Client: The target is a DUF2695 domain-containing protein from Bradyrhizobium sp. CCBAU 051011, possibly just one domain of it: MRREPMKFEILTPKSARWKSFVVLLGNTLTDGLPEGTWRCGNDGSGGSRHRYAEAVMAELGGIDIDGTLAFFREHGGYCDCEILFNVDRPDLNGPLDSAGVTSAAA

My starting binder is a nanobody: QVQLAESGGGLVQPGGSLRLSCSASGGTIRIYRMGWYRQAPGKQRELVASINMFRGSGTNYADSVKGRFTISRDNVEKRVYLEMNNLKPEDTAVYYCNARGWGVEYWGQGTQVTVSS

Modelled complex:
Amino acid sequence: MRREPMKFEILTPKSARWKSFVVLLGNTLTDGLPEGTWRCGNDGSGGSRHRYAEAVMAELGGIDIDGTLAFFREHGGYCDCEILFNVDRPDLNGPLDSAGVTSAAA
Amino acid sequence: QVQLAESGGGLVQPGGSLRLSCSASGGTIRIYRMGWYRQAPGKQRELVASINMFRGSGTNYADSVKGRFTISRDNVEKRVYLEMNNLKPEDTAVYYCNARGWGVEYWGQGTQVTVSS
């Protein structure tokens, strides 16, 4: 019996689903918290520093999570928060639409 | 919640200089990156420069403006500046302030920069 190669994508700022990912991650990191506060996997608990991003990627489906985390670390994303601070960069994004607007909400 | 206000656009001759300013208000600490995009008539809006508001000087520039434009920030006031030197006719565009916070993007209304003799 023959298995097809795994067809999981590496999620990067150029990916079509990138905006959905960062919206979901931003919501996950702030939902239910006081204004101006956030959570992050880098909280000293001993678990994965990317556990919120991992959960979001699992929800989206079809993502090579380990490969995506390697990309994030290469670009300064060593925890959930740093994905937004350091990886969600305009110079890494794909082109804007013809109206020059990126989607603001999922 | 977050509102962006741009200023400093105008008409300038080739080789001239302008300084754009953008201030963010309304949000508390949700902005982690600010920057400038520009859009000429009939063209896609493109990145000009961006700067990380939290860490270091983490700046990025479009290749077409490197060495001529400088982005800087005031973290206390959530304000950024774009110093534009040696302006060329191809820099003519509406310049938009942009801010990113926790997966949400905010845009200013734009300020016109025109480089013409």

Where does it sit?

Consultant: Against the target's helical stretches around Thr30 and Phe85, and loops carrying Trp38, Asp88 and Pro90. Structures and outcomes here all come from computation, not experiment. Nanobody numbering is sequential. Each design alters the best design so far, and only improvements carry forward.

Client: In CDR3, Arg100 salt-bridges target Asp88, and Gly103 grazes target Val22 and Val23. What does p.Arg100Asn/p.Gly103Ala do to affinity?

Consultant: It reduces predicted affinity, and no reliable pose emerges. Losing the charge pair may contribute, but the changes can't be separated.

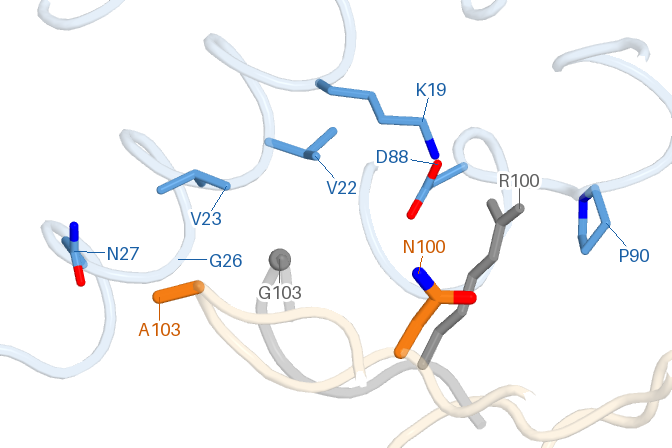
p.Arg100Asn/p.Gly103Ala near target Val23, Asp88 and Pro90, with old side chains gray, new ones orange and target residues blue. Throughout, dashed lines are the polar contacts of just the one model drawn; the text counts only contacts that most of the models share.

Client: Ile29 in CDR1 touches target Gly36, and Phe54 in CDR2 touches target Phe85. Does p.Ile29Ser/p.Phe54Lys make a stronger partner?

Consultant: Yes, a stronger predicted partner, so both stay. Ser29 hydrogen-bonds to the target's Gly36 backbone, while Lys54 still lies against Phe85. Both may suit partly exposed positions better than greasy residues do.

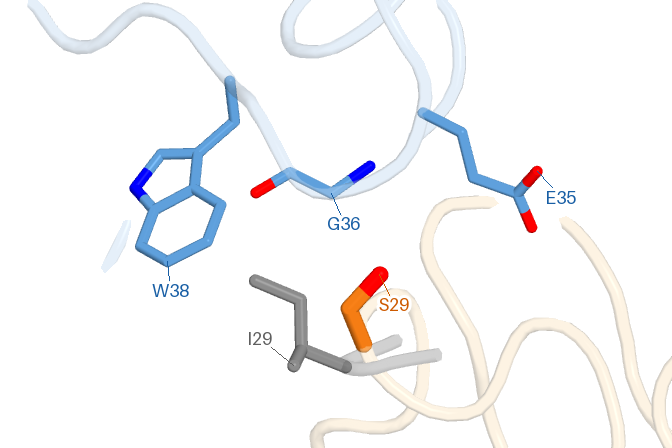
p.Ile29Ser beside target Glu35, Gly36 and Trp38.

Client: Gly27 in CDR1 skims target Glu35, while Arg100 engages target Asp88, Pro90 and Asn93. Would I regret ordering p.Gly27Asn/p.Arg100Lys?

Consultant: Probably; predicted binding worsens. Asn27 adds little. Lys100 keeps the salt bridge and hydrogen bond but leaves target Pro90, so arginine's flat tip may offer more than charge.

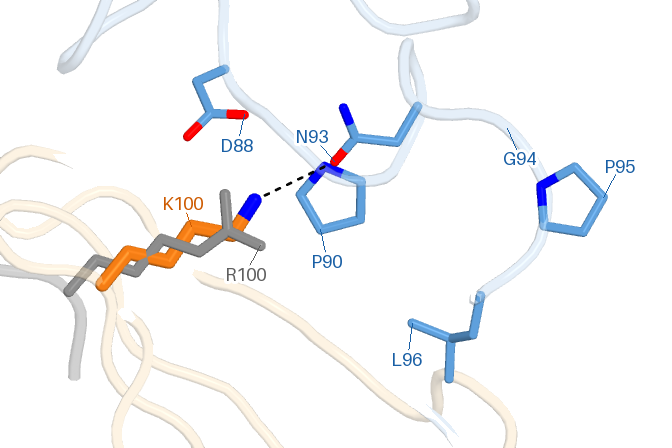
p.Arg100Lys near target Asp88, Pro90 and Asn93.

Client: Arg33 in CDR1 and Ser50 in CDR2 both rest on target Pro90. Does p.Arg33Leu/p.Ser50Asp leave affinity intact?

Consultant: No, predicted affinity drops sharply, with no dependable pose. Burying an aspartate against proline, near the target's acidic residues, could be costly, though Leu33 may share the blame.

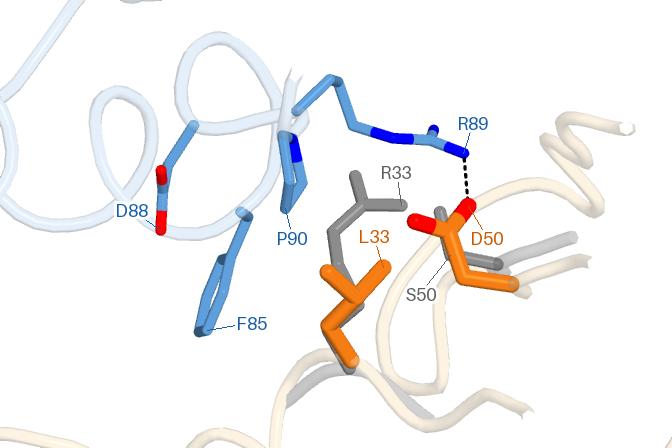
p.Arg33Leu/p.Ser50Asp around target Arg89 and Pro90.

Client: Gly27 hardly reaches target Glu35, and Ser29 bonds to the target's Gly36 backbone. How does p.Gly27Glu/p.Ser29Asn affect affinity?

Consultant: It leaves predicted affinity about the same. Glu27 stays peripheral and Asn29 makes no lasting contact, suggesting that hydrogen bond is dispensable.

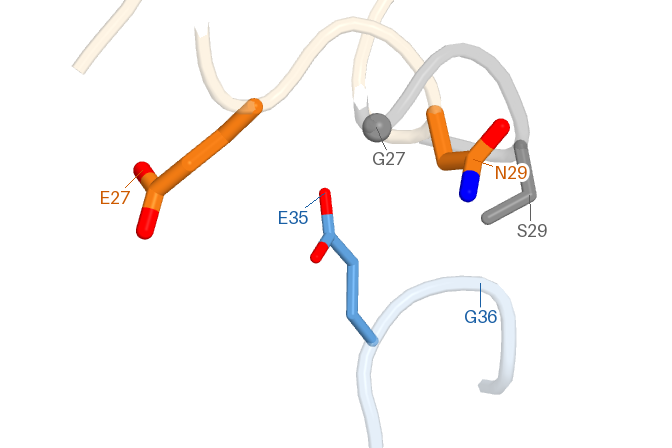
p.Gly27Glu/p.Ser29Asn beside target Glu35 and Gly36.

Client: In CDR3, Trp102 nestles among target Gly26, Leu29, Thr30, Trp38, Cys81, Leu84 and Phe85; Val104 has no stable contact. Is p.Trp102Phe/p.Val104Tyr a stronger partner?

Consultant: Yes, as modelled, and both carry forward. Phe102 keeps those neighbors except Cys81, Tyr104 stays unengaged, and binder Arg30 gains hydrogen bonds to the target's backbone. The smaller ring may fit this hydrophobic pocket better, though neither change is isolated.

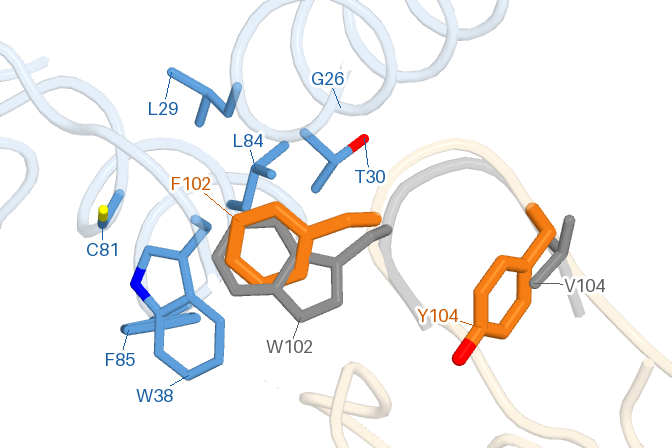
p.Trp102Phe/p.Val104Tyr with target Leu29, Trp38, Leu84 and Phe85.

Client: Asn52 in CDR2 bonds to the target's Phe85 backbone, and Gly103 brushes target Val23, Gly26 and Asn27. Would I regret p.Asn52Gln/p.Gly103His?

Consultant: Probably; computed binding weakens. Gln52 trades its backbone bond for one to target Asn86, and His103 presses on target Asn27. Both may be too long for these spots.

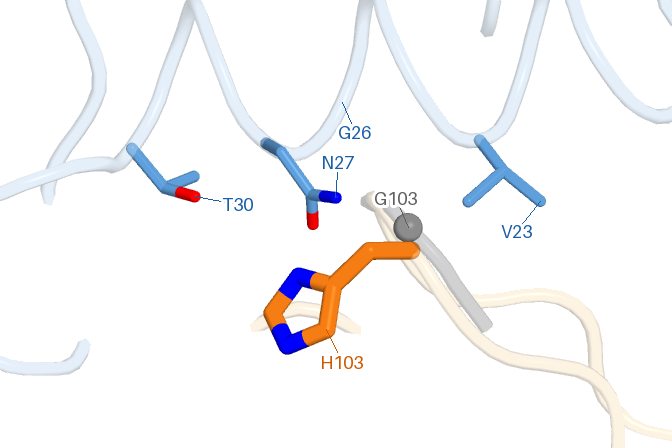
p.Gly103His facing target Val23, Gly26 and Asn27.

Client: Phe102 fills the pocket, with Gly103 just off the target's helix. Does affinity survive p.Phe102Leu/p.Gly103Ala?

Consultant: No, predicted affinity drops. Ala103 meets target Gly26 and Asn27, but Leu102 loses target Gly26, Leu29 and Phe85, probably underfilling the pocket.

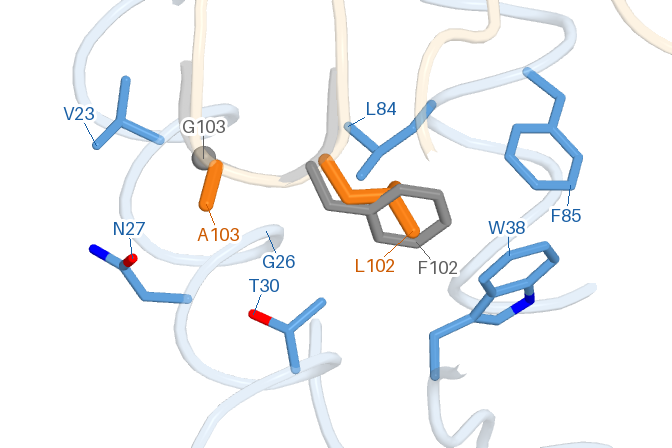
p.Phe102Leu/p.Gly103Ala with target Gly26, Asn27, Trp38 and Phe85.

Client: Arg100 pairs with target Asp88, while Tyr106 in CDR3 has no regular partner. What does p.Arg100Tyr/p.Tyr106Phe do?

Consultant: It greatly reduces predicted affinity, and the pose shifts. Phe106 stays unengaged. Tyr100 touches target Pro90 and hydrogen-bonds to Asp88, apparently a poor substitute for a salt bridge.

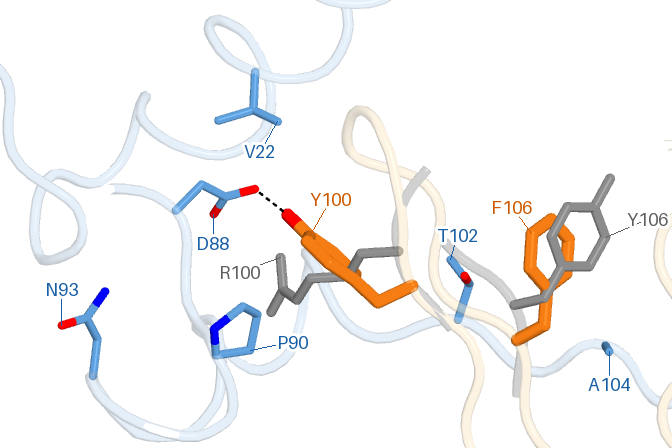
p.Arg100Tyr/p.Tyr106Phe near target Asp88 and Pro90.

Client: Arg30 in CDR1 touches target Thr30 and bonds to the backbone of target Leu33, Pro34 and Thr37. Lys54 lies on target Trp38 and Phe85. Is p.Arg30Ser/p.Lys54Phe stronger?

Consultant: No, a weaker predicted partner, in a shifted pose. Phe54 keeps the same neighbors, but Ser30 seems too short to hold the target's loop.

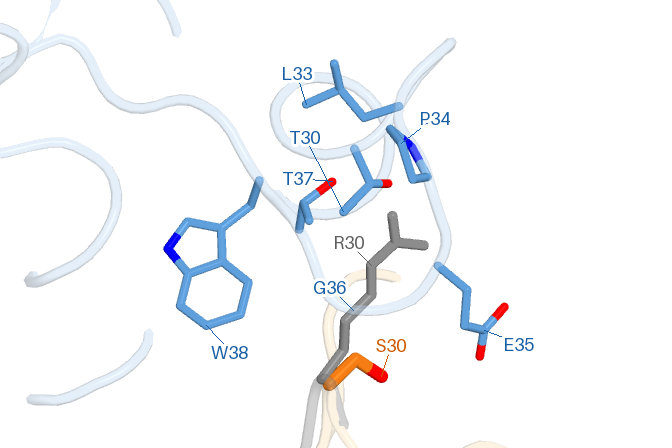
p.Arg30Ser beside target Thr30, Leu33, Pro34 and Thr37.

Client: Tyr32 in CDR1 covers target Leu84 and Phe85 and bonds to Asp88; Phe102 occupies the pocket. Would I regret p.Tyr32Met/p.Phe102Tyr?

Consultant: Probably; predicted binding is far worse, without a trustworthy pose. Methionine lacks tyrosine's ring and hydroxyl, while Tyr102 brings a polar group into hydrophobic surroundings. Either could hurt.

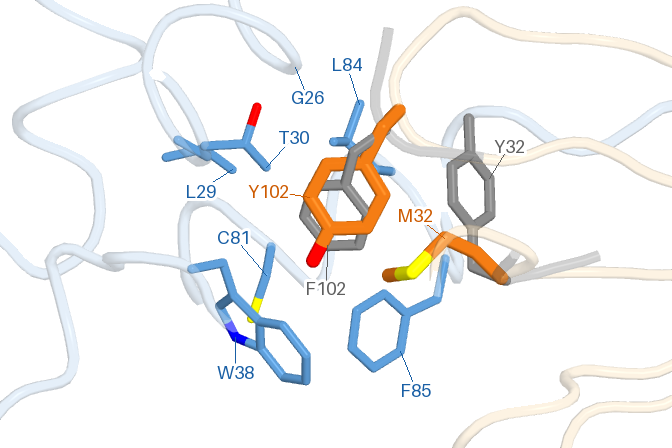
p.Tyr32Met/p.Phe102Tyr with target Trp38, Leu84 and Phe85.

Client: Arg55 in CDR2 grazes target Phe85 and Asn86, and Tyr106 holds nothing steadily. Does p.Arg55Leu/p.Tyr106Leu preserve affinity?

Consultant: Yes, predicted affinity is roughly intact. Leu55 meets target Phe85 and Leu106 meets target Ala104, but framework Asn60 releases target Asp91. The gains and losses may cancel.

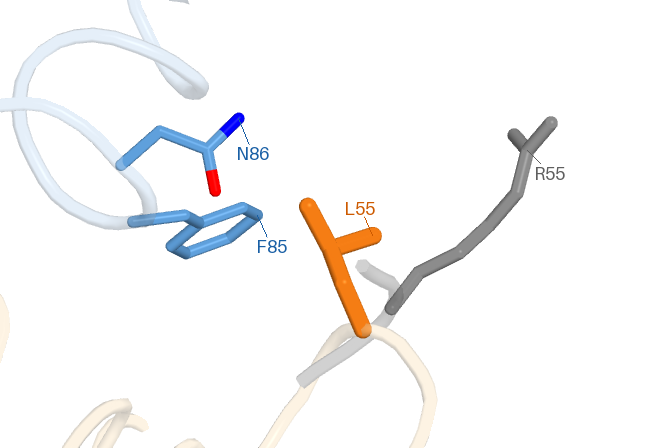
p.Arg55Leu beside target Phe85 and Asn86.

Client: Ser29 and Asn52 bond to the target's backbone at Gly36 and Phe85, respectively. What does p.Ser29Leu/p.Asn52Trp do?

Consultant: It cuts predicted affinity severely, leaving the pose uncertain. Tryptophan probably crowds the space where asparagine fits, though Leu29 may contribute.

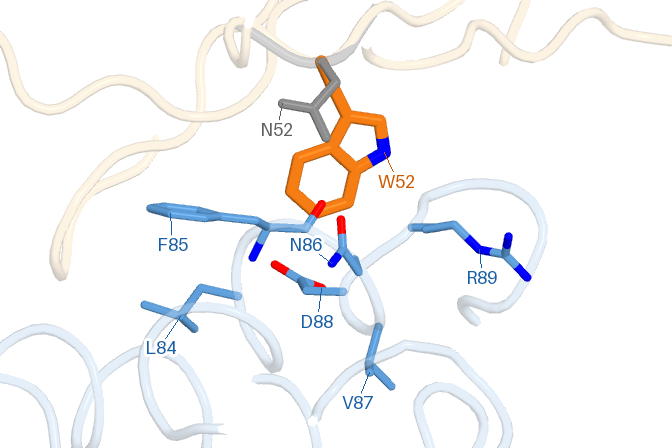
p.Asn52Trp laid onto the earlier design's pose, near target Phe85, Asn86 and Asp88.

Client: Lys54 and Phe102 both contact target Trp38 and Phe85. Does p.Lys54Trp/p.Phe102Thr give a stronger partner?

Consultant: No, a much weaker predicted one, with no convincing pose. Threonine likely leaves the pocket largely empty; Trp54's share is unclear.

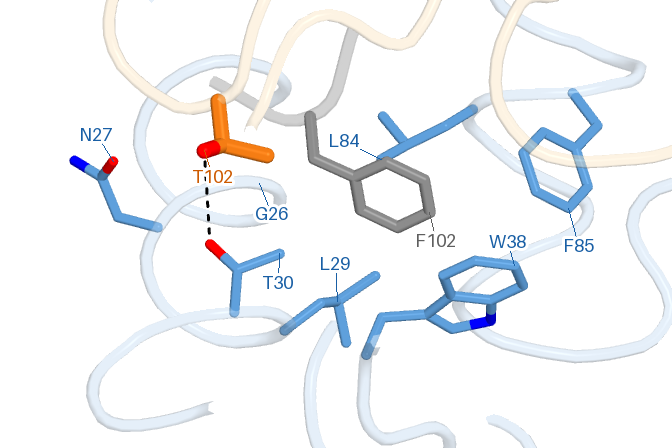
p.Phe102Thr amid target Leu29, Trp38, Leu84 and Phe85.

Client: Arg30 bonds along the target's loop backbone, and Gly56 in CDR2 has no consistent contact. Would I regret p.Arg30Leu/p.Gly56Ser?

Consultant: No, predicted binding improves greatly, making this the best design so far. Leu30 gives up those bonds to sit against target Gly36 and Trp38, and binder Asn52 gains a bond to target Asn86. Hydrophobic contact may be worth more than exposed hydrogen bonds here, although Ser56, still unengaged, could help indirectly.

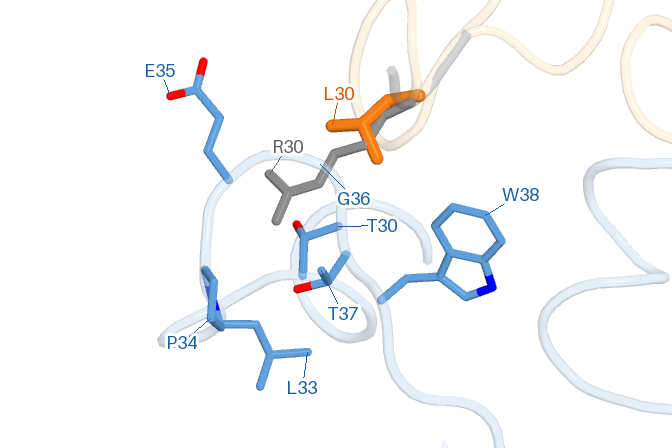
p.Arg30Leu beside target Gly36, Thr37 and Trp38.

Client: Phe102 sits in the pocket, and Gly103 skims the target's helix from Val22 to Asn27. Is affinity intact with p.Phe102Tyr/p.Gly103Tyr?

Consultant: No, computed affinity falls. Tyr102 keeps the pocket contacts and adds target Cys81, while Tyr103 meets target Gly26, Asn27 and Thr30. The added contacts don't explain the drop; crowding or a buried hydroxyl might.

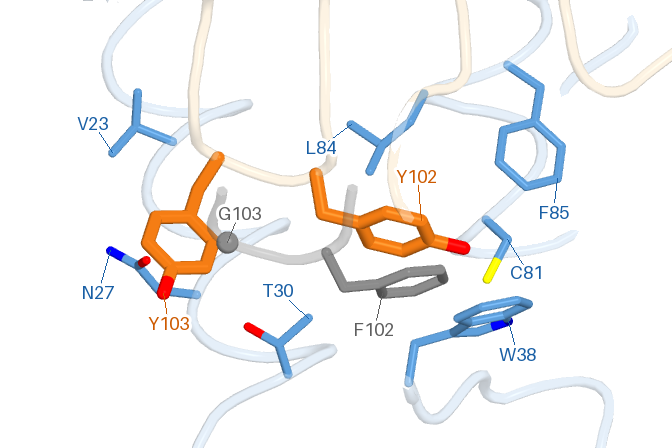
p.Phe102Tyr/p.Gly103Tyr with target Asn27, Thr30, Trp38 and Cys81.

Client: Asn52 bonds to target Phe85 and Asn86, near Phe102's pocket. What does p.Asn52Asp/p.Phe102Asn do?

Consultant: It reduces predicted affinity steeply, and no credible pose forms. Aspartate cannot donate to a backbone carbonyl, and asparagine suits a hydrophobic pocket poorly, so both are suspect.

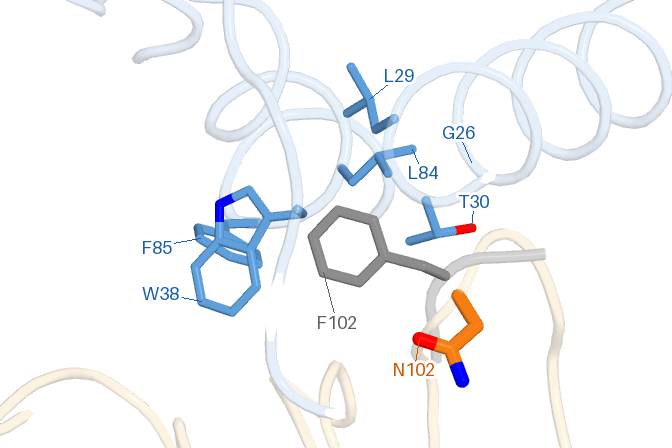
p.Phe102Asn amid target Leu29, Trp38, Leu84 and Phe85.

Client: Tyr32 contacts target Leu84, Phe85 and Asp88, and Phe102 spans the pocket. Is p.Tyr32Ile/p.Phe102Ile a stronger partner?

Consultant: No, it is predicted to be far weaker. Ile32 loses target Asp88, Ile102 loses target Leu29, Thr30 and Phe85, and binder Asn52's bonds disappear. Hydrophobicity alone apparently cannot replace these rings.

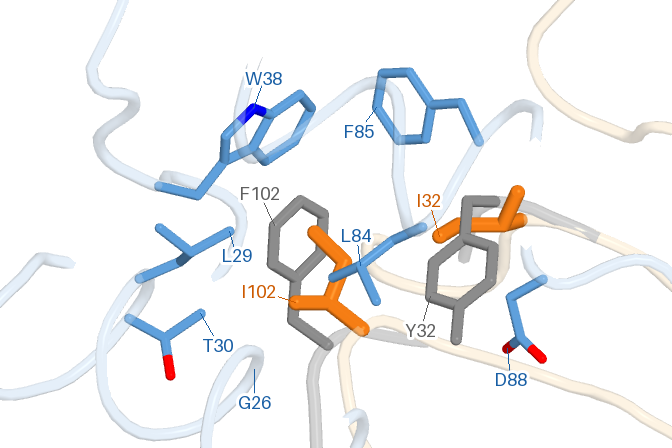
p.Tyr32Ile/p.Phe102Ile with target Trp38, Leu84, Phe85 and Asp88.

Client: Which design is best overall?

Consultant: The one carrying p.Ile29Ser/p.Arg30Leu/p.Phe54Lys/p.Gly56Ser/p.Trp102Phe/p.Val104Tyr, predicted to bind far better than the start, with a confidently modelled interface: QVQLAESGGGLVQPGGSLRLSCSASGGTSLIYRMGWYRQAPGKQRELVASINMKRSSGTNYADSVKGRFTISRDNVEKRVYLEMNNLKPEDTAVYYCNARGFGYEYWGQGTQVTVSS

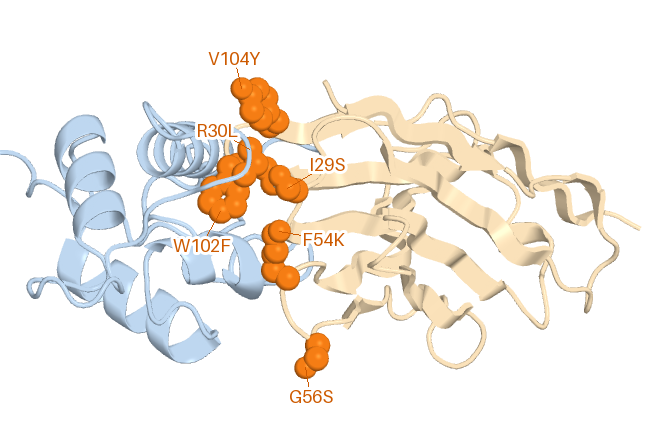
The final complex, with the target pale blue, the binder pale orange and side chains differing from the start as orange spheres.

Client: What does this target want from a binder?

Consultant: The predictions favor phenylalanine at binder position 102, in the pocket lined by target Leu29, Trp38, Leu84 and Phe85, with Leu30 and Lys54 against target Trp38. They favor binder Tyr32 and Arg100 engaging target Asp88, a compact Asn52 bonding to the target's Phe85 backbone, and Arg33 and Ser50 on target Pro90. Binder positions 27, 29 and 55 look more tolerant.

Since the changes come in pairs, individual credit is inferred. Still, the predictions argue against non-aromatic residues at binder positions 32 and 102, tyrosine at 102, replacing Arg100 or Gly103, extra bulk at 52, and aspartate at 50 or 52.